The target is Nonstructural protein, with this sequence: MIHYQFSIYDSKAGAYLPPFILPREEMAIRTFGDCINATDHQFSLHPEDYTLFRLGTWDDETARFTPEANGPHPVGNGVEFIRHQSPDYDHAAETSQDPKLETFSHEPSVLTSATGSNSTE

The starting nanobody, numbered sequentially like the target, is: QVQLQESGGGLVQAGGSLRLSCKASGIKLSESLTTWYRQAPGKERELVALITSRGGVFTVDSVKGRFTISRDNVQNTVYLEMNNLKPEDTAVYYCNAYERRKRESYWGQGTQVTVSS

A model of the two together, with the target as the first chain:
């Protein structure tokens, strides 16, 4: 089965944060968006500093990673995911009715933690 | 069909300036994530700057303060203003537009920038 590998580029640190793997890009978009809109998350304090990238695919049968042909592919910057005081609108725009989204496992640590990133202004 | 056309490249002396353009047809750049990449001979293609559908911008550290990305929604064109150019900025510059909802990525053919010392 093919999964997708992602990272978040921290423009203040000048580095890509530790990568994470999810079955679909829509899951990465939802989880990153939740971090952008969370209280006290490092991404929510400076959304403009964080950009979600797709790095390539990962095959869970062979452990083979295949990078994007032209290097990391941007998916979106944090400012795009700021909700306009209408959570239903943002949820509908990014929500999939895929059952895997409703049963997904642990969020990657980089999306739930400030470790390795500059969380101070 | 979606088409991206880069222009504005050329030969310039170090310290000089150029303005690259990425004009789109078949896609609205105001609804896309637009990214400038560059590729020097024998090197991998690298991200330079991007502008989001909401106008948020990001620029890599190596060109921060020298390069500015912007968009003209009326002309459906994204620009890269390059100032204080250095020989290491020599590369083919590529425009990419990404429609996130459709997961569709489009590339231009590139424009050469050459900075002589």
């Amino acid at each position: 089965m093919i999964h997708y590998q992602f990272s978040i580029y921290d423009s203040k640190a000048g580095a890509y944060l530790p990568p994470f793997i999810l079955p679909r890009e829509e899951m990465a978009i939802r989880t990153f968006g939740d971090c952008i809109n969370a209280t006290d998350h490092q991404f929510s304090l400076h959304p403009e500093d964080y950009t979600l990238f797709r790095l390539g695919t990962w095959d869970d049968e062979t452990a083979r990673f295949t990078p994007e042909a032209n290097g990391p592919h941007p998916v979106g910057n944090g400012v795009e995911f700021i909700r306009h005081q209408s959570p239903d609108y943002d949820h509908a725009a990014e929500t999939s009715q895929d059952p895997k989204l409703e049963t997904f496992s642990h969020e990657p640590s980089v999306l739930t933690s400030a470790t390795g990133s500059n969380s101070t202004e | 069909q979606v088409q991206l056309q880069e222009s504005g490249g050329g030969l310039v002396q170090a310290g000089g300036s150029l303005r690259l353009s990425c004009k789109a047809s078949g896609i609205k750049l105001s609804e896309s994530l637009t990214t400038w990449y560059r590729q020097a001979p024998g090197k991998e293609r690298e991200l330079v700057a991007l502008i989001t559908s909401r106008g948020g911008v990001f620029t890599v550290d190596s060109v921060k303060g020298r390069f500015t990305i912007s968009r003209d929604n009326v002309q459906n064109t994204v620009y890269l203003e390059m100032n204080n150019l250095k020989p290491e900025d020599t590369a083919v510059y590529y425009c990419n537009a990404y429609e996130r909802r459709k997961r569709e990525s489009y590339w231009g053919q590139g424009t050469q920038v050459t900075v002589s010392s």

All structures and binding outcomes here are computed, and none has been measured.

## Trial 1: Position 56

Q: In the starting nanobody, CDR2 residue Gly56 grazes target Val79. What does Gly56Lys do?

A: Predicted affinity is about the same, so the starting design remains the current lead. Lys56 rests against target Val79, and binder Arg103 gains a salt bridge to target Glu26. Losses elsewhere, including binder Tyr98's hydrogen bond to target Arg54, may offset this.

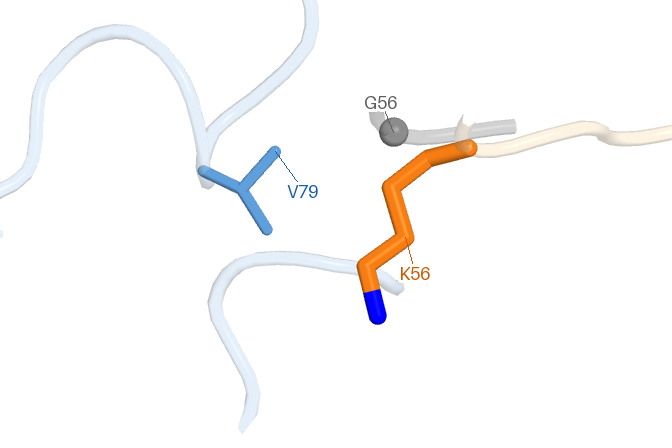
Gly56Lys beside target Val79, with the old side chain gray, the new one orange and the target blue. Throughout, dashed lines are the polar contacts of just the one model drawn; the description keeps to bonds found in a majority of the models.

## Trial 2: Positions 33, 54 and 103

Q: Binder Leu33 lies against target Pro74 and Val75. Binder Arg54 contacts target Glu80 and hydrogen-bonds to His84 and the Ile82 backbone, while binder Arg103 hydrogen-bonds to target Tyr4. How do Leu33Ile, Arg54Gly and Arg103Gly fare together?

A: The variant ranks worse and cannot be placed reliably on the target. The glycines remove side-chain contacts and may loosen the loops, but no single mutation can be blamed.

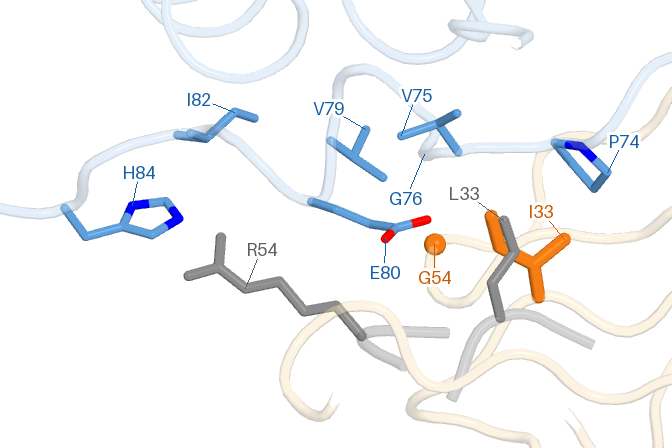
Leu33Ile and Arg54Gly, with target Pro74, Val75, Glu80, Ile82 and His84.

## Trial 3: Position 99

Q: Binder Glu99, in CDR3, has no lasting contact with the target. Does the charge reversal Glu99Arg matter?

A: Predicted binding hardly changes, and the mutation is not kept. Arg99 finds no steady partner either, which probably explains the tolerance, although some contacts shift elsewhere.

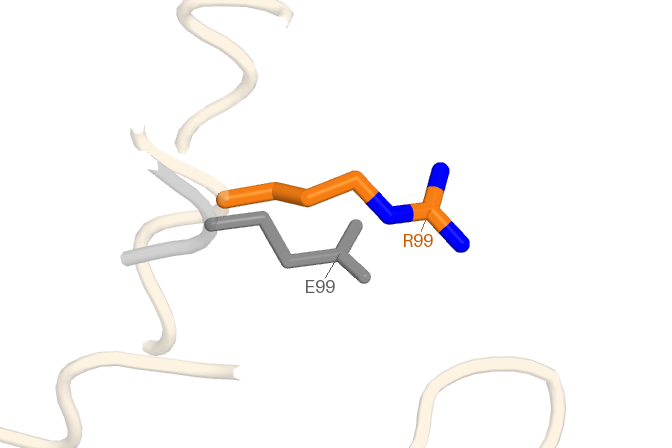
Glu99Arg, with no target residue near enough to draw.

## Trial 4: Positions 33, 98 and 100

Q: In CDR3, Tyr98 hydrogen-bonds to target Glu25 and Arg54 and touches His73. Binder Arg100 lies against target Ile29, Val75 and Phe81 and pairs with Glu80. What follows from Tyr98Phe and Arg100His, plus Leu33Ile beside target Pro74?

A: Predicted affinity falls, and no dependable pose emerges. Phenylalanine lacks the hydrogen-bonding hydroxyl, histidine lacks arginine's reach and isoleucine branches differently, so any of them could contribute.

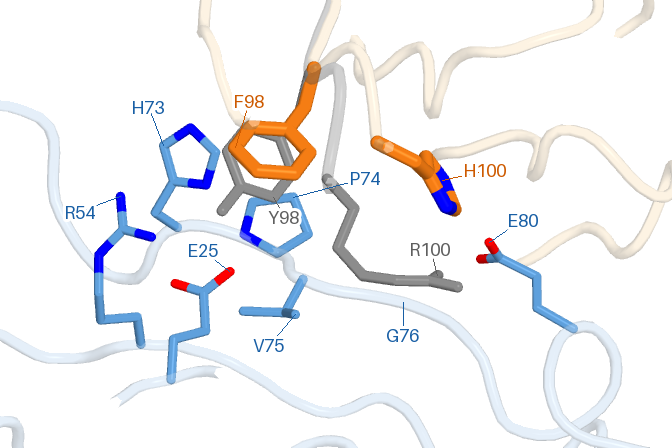
Arg100His and Tyr98Phe overlaid on the earlier pose, with target Glu25, Arg54, His73 and Glu80.

## Trial 5: Position 52

Q: CDR2 residue Thr52 sits against target Asn77 and Glu80. What is the effect of Thr52Phe?

A: Predicted binding is weaker. The pose is too uncertain to show new contacts, but the ring may be too bulky for a spot occupied by a small polar residue.

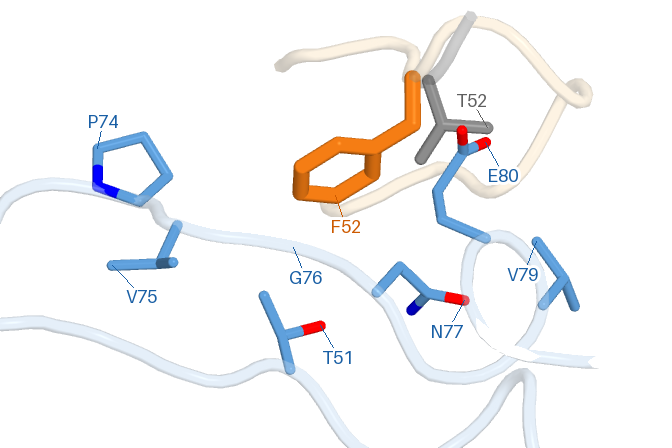
Thr52Phe among target Pro74, Asn77, Val79 and Glu80.

## Trial 6: Positions 54, 58 and 102

Q: In CDR2, Arg54 engages target Glu80, Ile82 and His84, and binder Phe58 touches target Tyr9 and Ser11. CDR3's Lys102 has no steady partner. What happens with Arg54His, Phe58Leu and Lys102Thr?

A: Predicted affinity rises sharply, making this the current lead. His54 retains only the contact with target Glu80, Leu58 meets target Tyr9 and Thr51, and Thr102 remains unengaged. The smaller CDR2 side chains may fit more easily, but the contacts neither explain so large a gain nor single out a mutation.

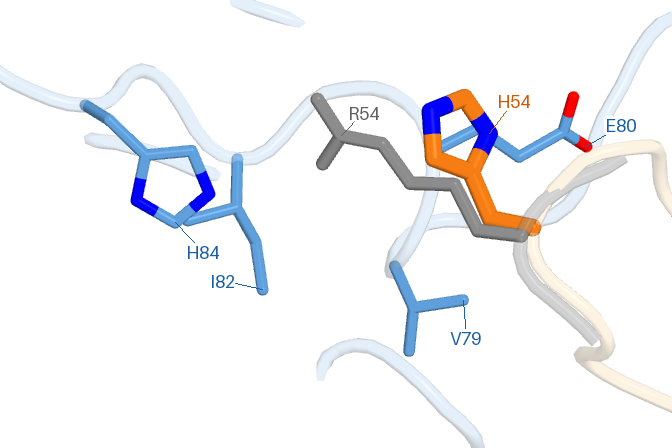
Arg54His with target Val79, Glu80, Ile82 and His84.

## Trial 7: Position 33

Q: CDR1 residue Leu33 covers Pro74 and Val75 on a target strand. How does Leu33Ala compare?

A: It ranks far worse, with no trustworthy pose. Alanine is probably too short to cover this nonpolar patch.

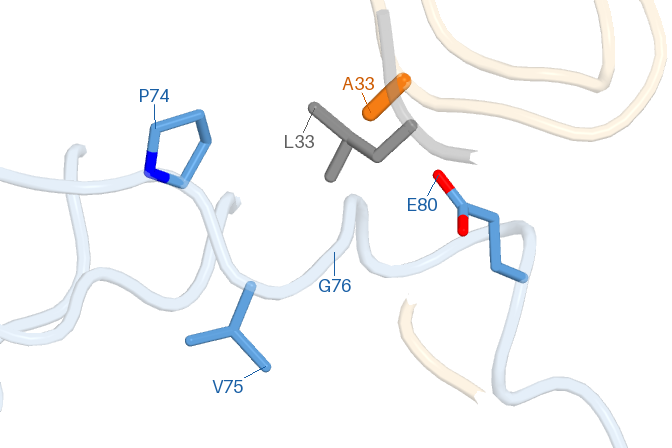
Leu33Ala opposite target Pro74, Val75 and Gly76.

## Trial 8: Position 33 again

Q: What about Leu33Met, at the same contact with target Pro74 and Val75?

A: The modelled interface deteriorates. Met33 keeps target Pro74 but trades Val75 for Gly76, and binder Tyr98 loses its hydrogen bond to target Arg54. Leucine's shape appears to matter as well as its hydrophobicity.

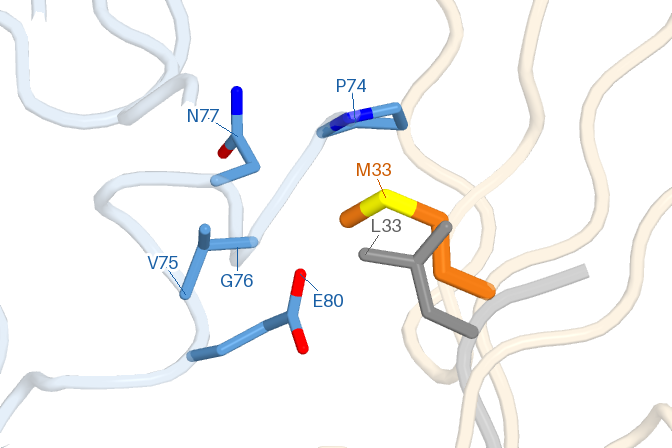
Leu33Met beside target Pro74, Val75 and Gly76.

## Trial 9: Positions 35 and 98

Q: CDR1 residue Thr35 skims target Pro74, while binder Tyr98 hydrogen-bonds to target Glu25 and Arg54 and rests on His73 and Val75. What do Thr35Trp and Tyr98Leu bring?

A: Predicted affinity is much lower. The nanobody adopts another pose, with Trp35 just brushing target Asn77 and Leu98 just reaching target Glu80. Tryptophan's bulk, the loss of tyrosine's hydrogen bonds, or both may displace it.

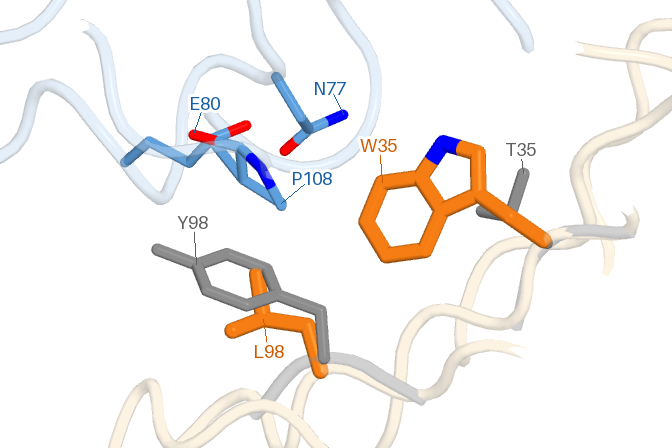
Tyr98Leu and Thr35Trp, with the old binder overlaid on the new pose near target Asn77, Glu80 and Pro108.

## Trial 10: Position 56

Q: Binder Gly56 makes only glancing contact with target Val79. What does Gly56Val change?

A: The modelled interface improves, and the mutation joins the current lead. Val56 nestles against target Asn77 and Val79, suggesting that a compact nonpolar side chain fills space that glycine leaves empty.

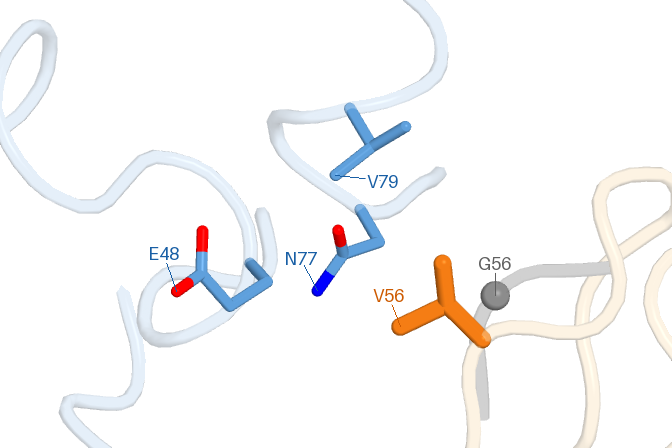
Gly56Val with target Glu48, Asn77 and Val79.

## Trial 11: Position 105

Q: CDR3 residue Ser105 hydrogen-bonds to target His73. How does Ser105Asp fare?

A: Predicted binding is stronger, so this becomes the current lead. Asp105 keeps the bond and also presses against His73, whose ring may favor a carboxylate partner. Elsewhere, binder His54 reaches target Val79 and binder Leu58 reaches target Phe53.

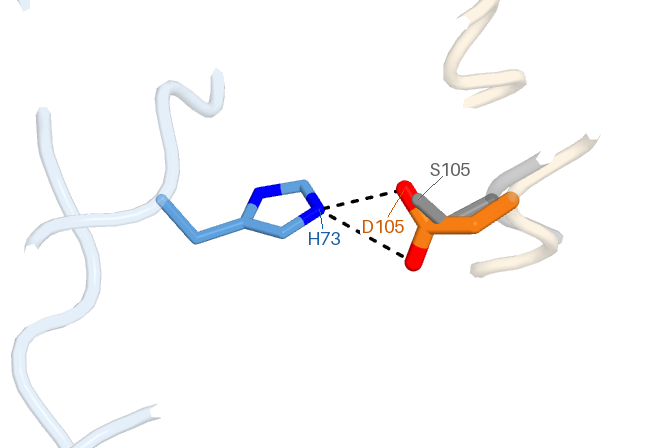
Ser105Asp next to target His73.

## Trial 12: Positions 58 and 105

Q: Binder Leu58 touches target Tyr9 and Phe53, and binder Asp105 holds target His73. What comes of Leu58Val with Asp105Asn?

A: The pair ranks worse. Val58 keeps target Tyr9 but loses Phe53, while Asn105 preserves the His73 contacts. Valine's shorter reach is a plausible cause, though the lost charge may matter too.

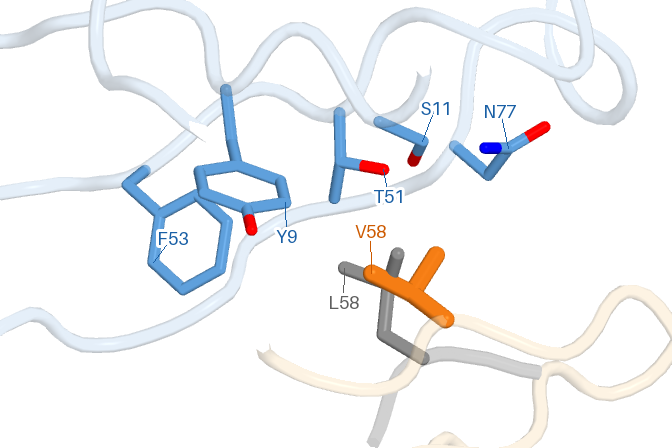
Leu58Val with target Tyr9, Ser11, Thr51 and Phe53.

## Trial 13: Positions 53 and 103

Q: CDR2 residue Ser53 lightly touches target Glu80. CDR3's Arg103 contacts Glu25 and forms a salt bridge with Glu26, both on a target helix. What do Ser53Glu and Arg103Lys do?

A: Predicted affinity is higher, and both enter the current lead. Lys103 keeps the salt bridge, and Glu53 lies against target Glu80 despite their like charges. That glutamate loses its salt bridge to binder Arg100 but gains hydrogen bonds from binder Thr52 and His54. This rearrangement may outweigh the repulsion, though neither mutation is tested alone.

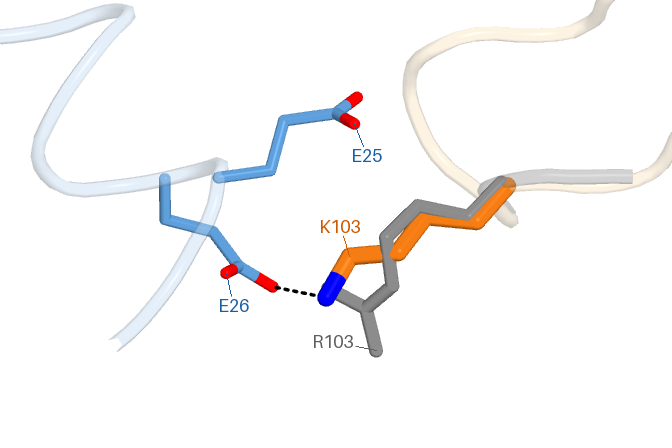
Arg103Lys facing target Glu25 and Glu26.

## Trial 14: Position 56

Q: Binder Val56 rests on target Asn77 and Val79. What is the result of Val56Lys?

A: Predicted affinity falls. Lys56 touches the same residues, but binder His54 loses target Val79. Lysine also offers no gain over glycine in trial 1, so valine's compact shape seems to count for more than contact alone.

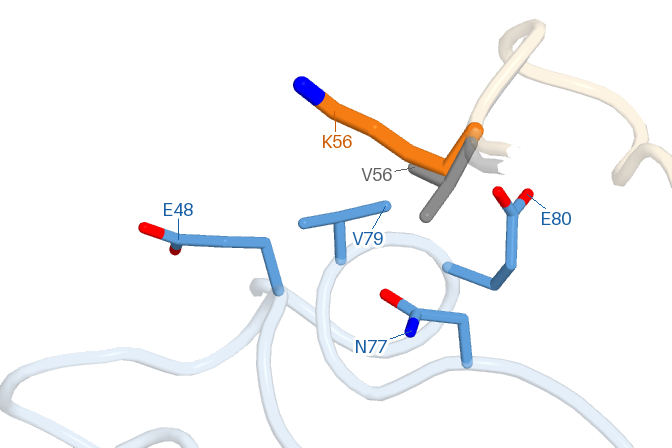
Val56Lys near target Glu48, Asn77, Val79 and Glu80.

## Trial 15: Positions 52 and 100

Q: Binder Thr52 hydrogen-bonds to target Glu80. Binder Arg100 lies along target Ile29, Val75 and Phe81 and bonds to the Val75 backbone. How do Thr52Ile and Arg100Lys perform?

A: The modelled interface deteriorates badly. Ile52 touches target Asn77 and Glu80 without the hydrogen bond, and binder His54 loses its bonds to Glu80 too. Lys100 exchanges arginine's contacts for a salt bridge to that glutamate. Either mutation could account for the drop.

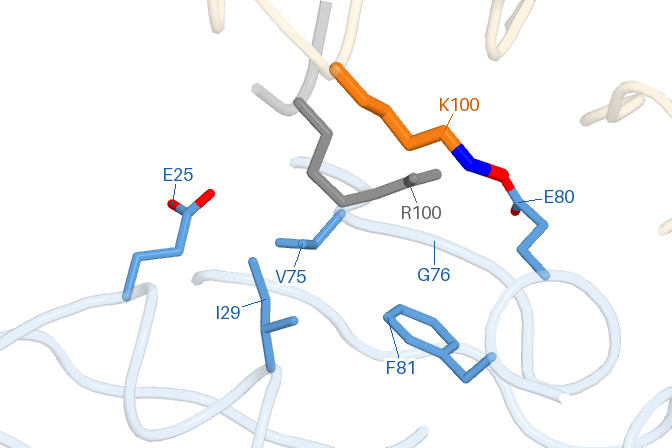
Arg100Lys with target Ile29, Val75, Glu80 and Phe81.

## Trial 16: Positions 58 and 98

Q: Binder Leu58 meets target Tyr9 and Phe53, while binder Tyr98 engages target Glu25, Arg54 and His73. Where do Leu58Gln and Tyr98Lys leave the design?

A: It ranks far worse, and its placement is uncertain. Glutamine may suit the aromatic patch poorly, and lysine may be repelled by target Arg54, but their effects cannot be separated.

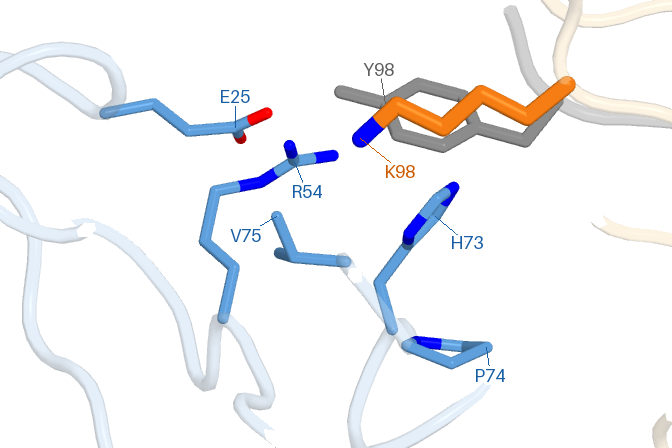
Tyr98Lys overlaid on the earlier pose, with target Glu25, Arg54 and His73.

## Trial 17: Positions 56 and 58

Q: In CDR2, Val56 contacts target Asn77 and Val79, and binder Leu58 contacts target Tyr9 and Phe53. What happens with Val56Phe and Leu58Glu?

A: Predicted binding is much weaker. Phe56 keeps valine's partners and adds target Glu48. Glu58 leaves the aromatic rings to hydrogen-bond with target Thr51, and binder Leu47 loses target Phe53. Uncovering this patch is a likely cost, although phenylalanine's bulk may contribute.

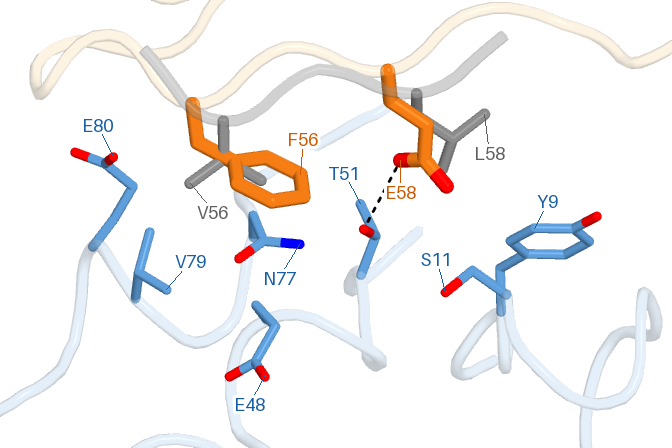
Val56Phe and Leu58Glu with target Tyr9, Glu48, Thr51, Asn77 and Val79.

## The final design

The best design comes from trial 13 and ranks far better than the start, with a confidently predicted interface. It carries Ser53Glu, Arg54His, Gly56Val, Phe58Leu, Lys102Thr, Arg103Lys and Ser105Asp.

Its sequence is: QVQLQESGGGLVQAGGSLRLSCKASGIKLSESLTTWYRQAPGKERELVALITEHGVVLTVDSVKGRFTISRDNVQNTVYLEMNNLKPEDTAVYYCNAYERRTKEDYWGQGTQVTVSS

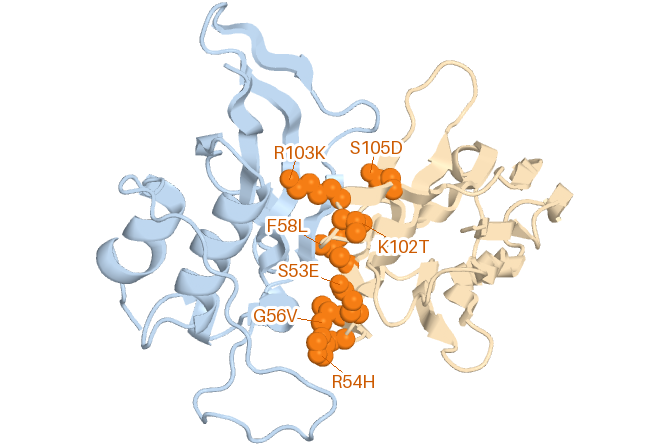
The final complex, with the target pale blue, the binder pale orange and the mutated side chains as orange spheres.

## What this target wants

The predictions favor close nonpolar cover of the target strand from His73 to Asn77 and its surroundings. Binder Leu33 covers target Pro74 and Val75, supported by binder Leu47 and Leu50. Valine at binder position 56 suits target Asn77 and Val79, and leucine at 58 reaches target Tyr9 and Phe53.

Around that core, they favor specific polar partners: binder Asp105 for target His73, binder Thr52 and His54 for target Glu80, binder Tyr98 for target Glu25 and Arg54, and a positive residue at binder position 103 for target Glu26. Binder Arg100 supplies a long side chain across target Ile29, Val75 and Phe81.

In the binder, the predictions argue against alanine or methionine at 33, phenylalanine at 52 and lysine in place of Val56. Shorter or polar residues at 58 and replacements of Tyr98 or Arg100 also look unfavorable, though that evidence comes only from combined mutations.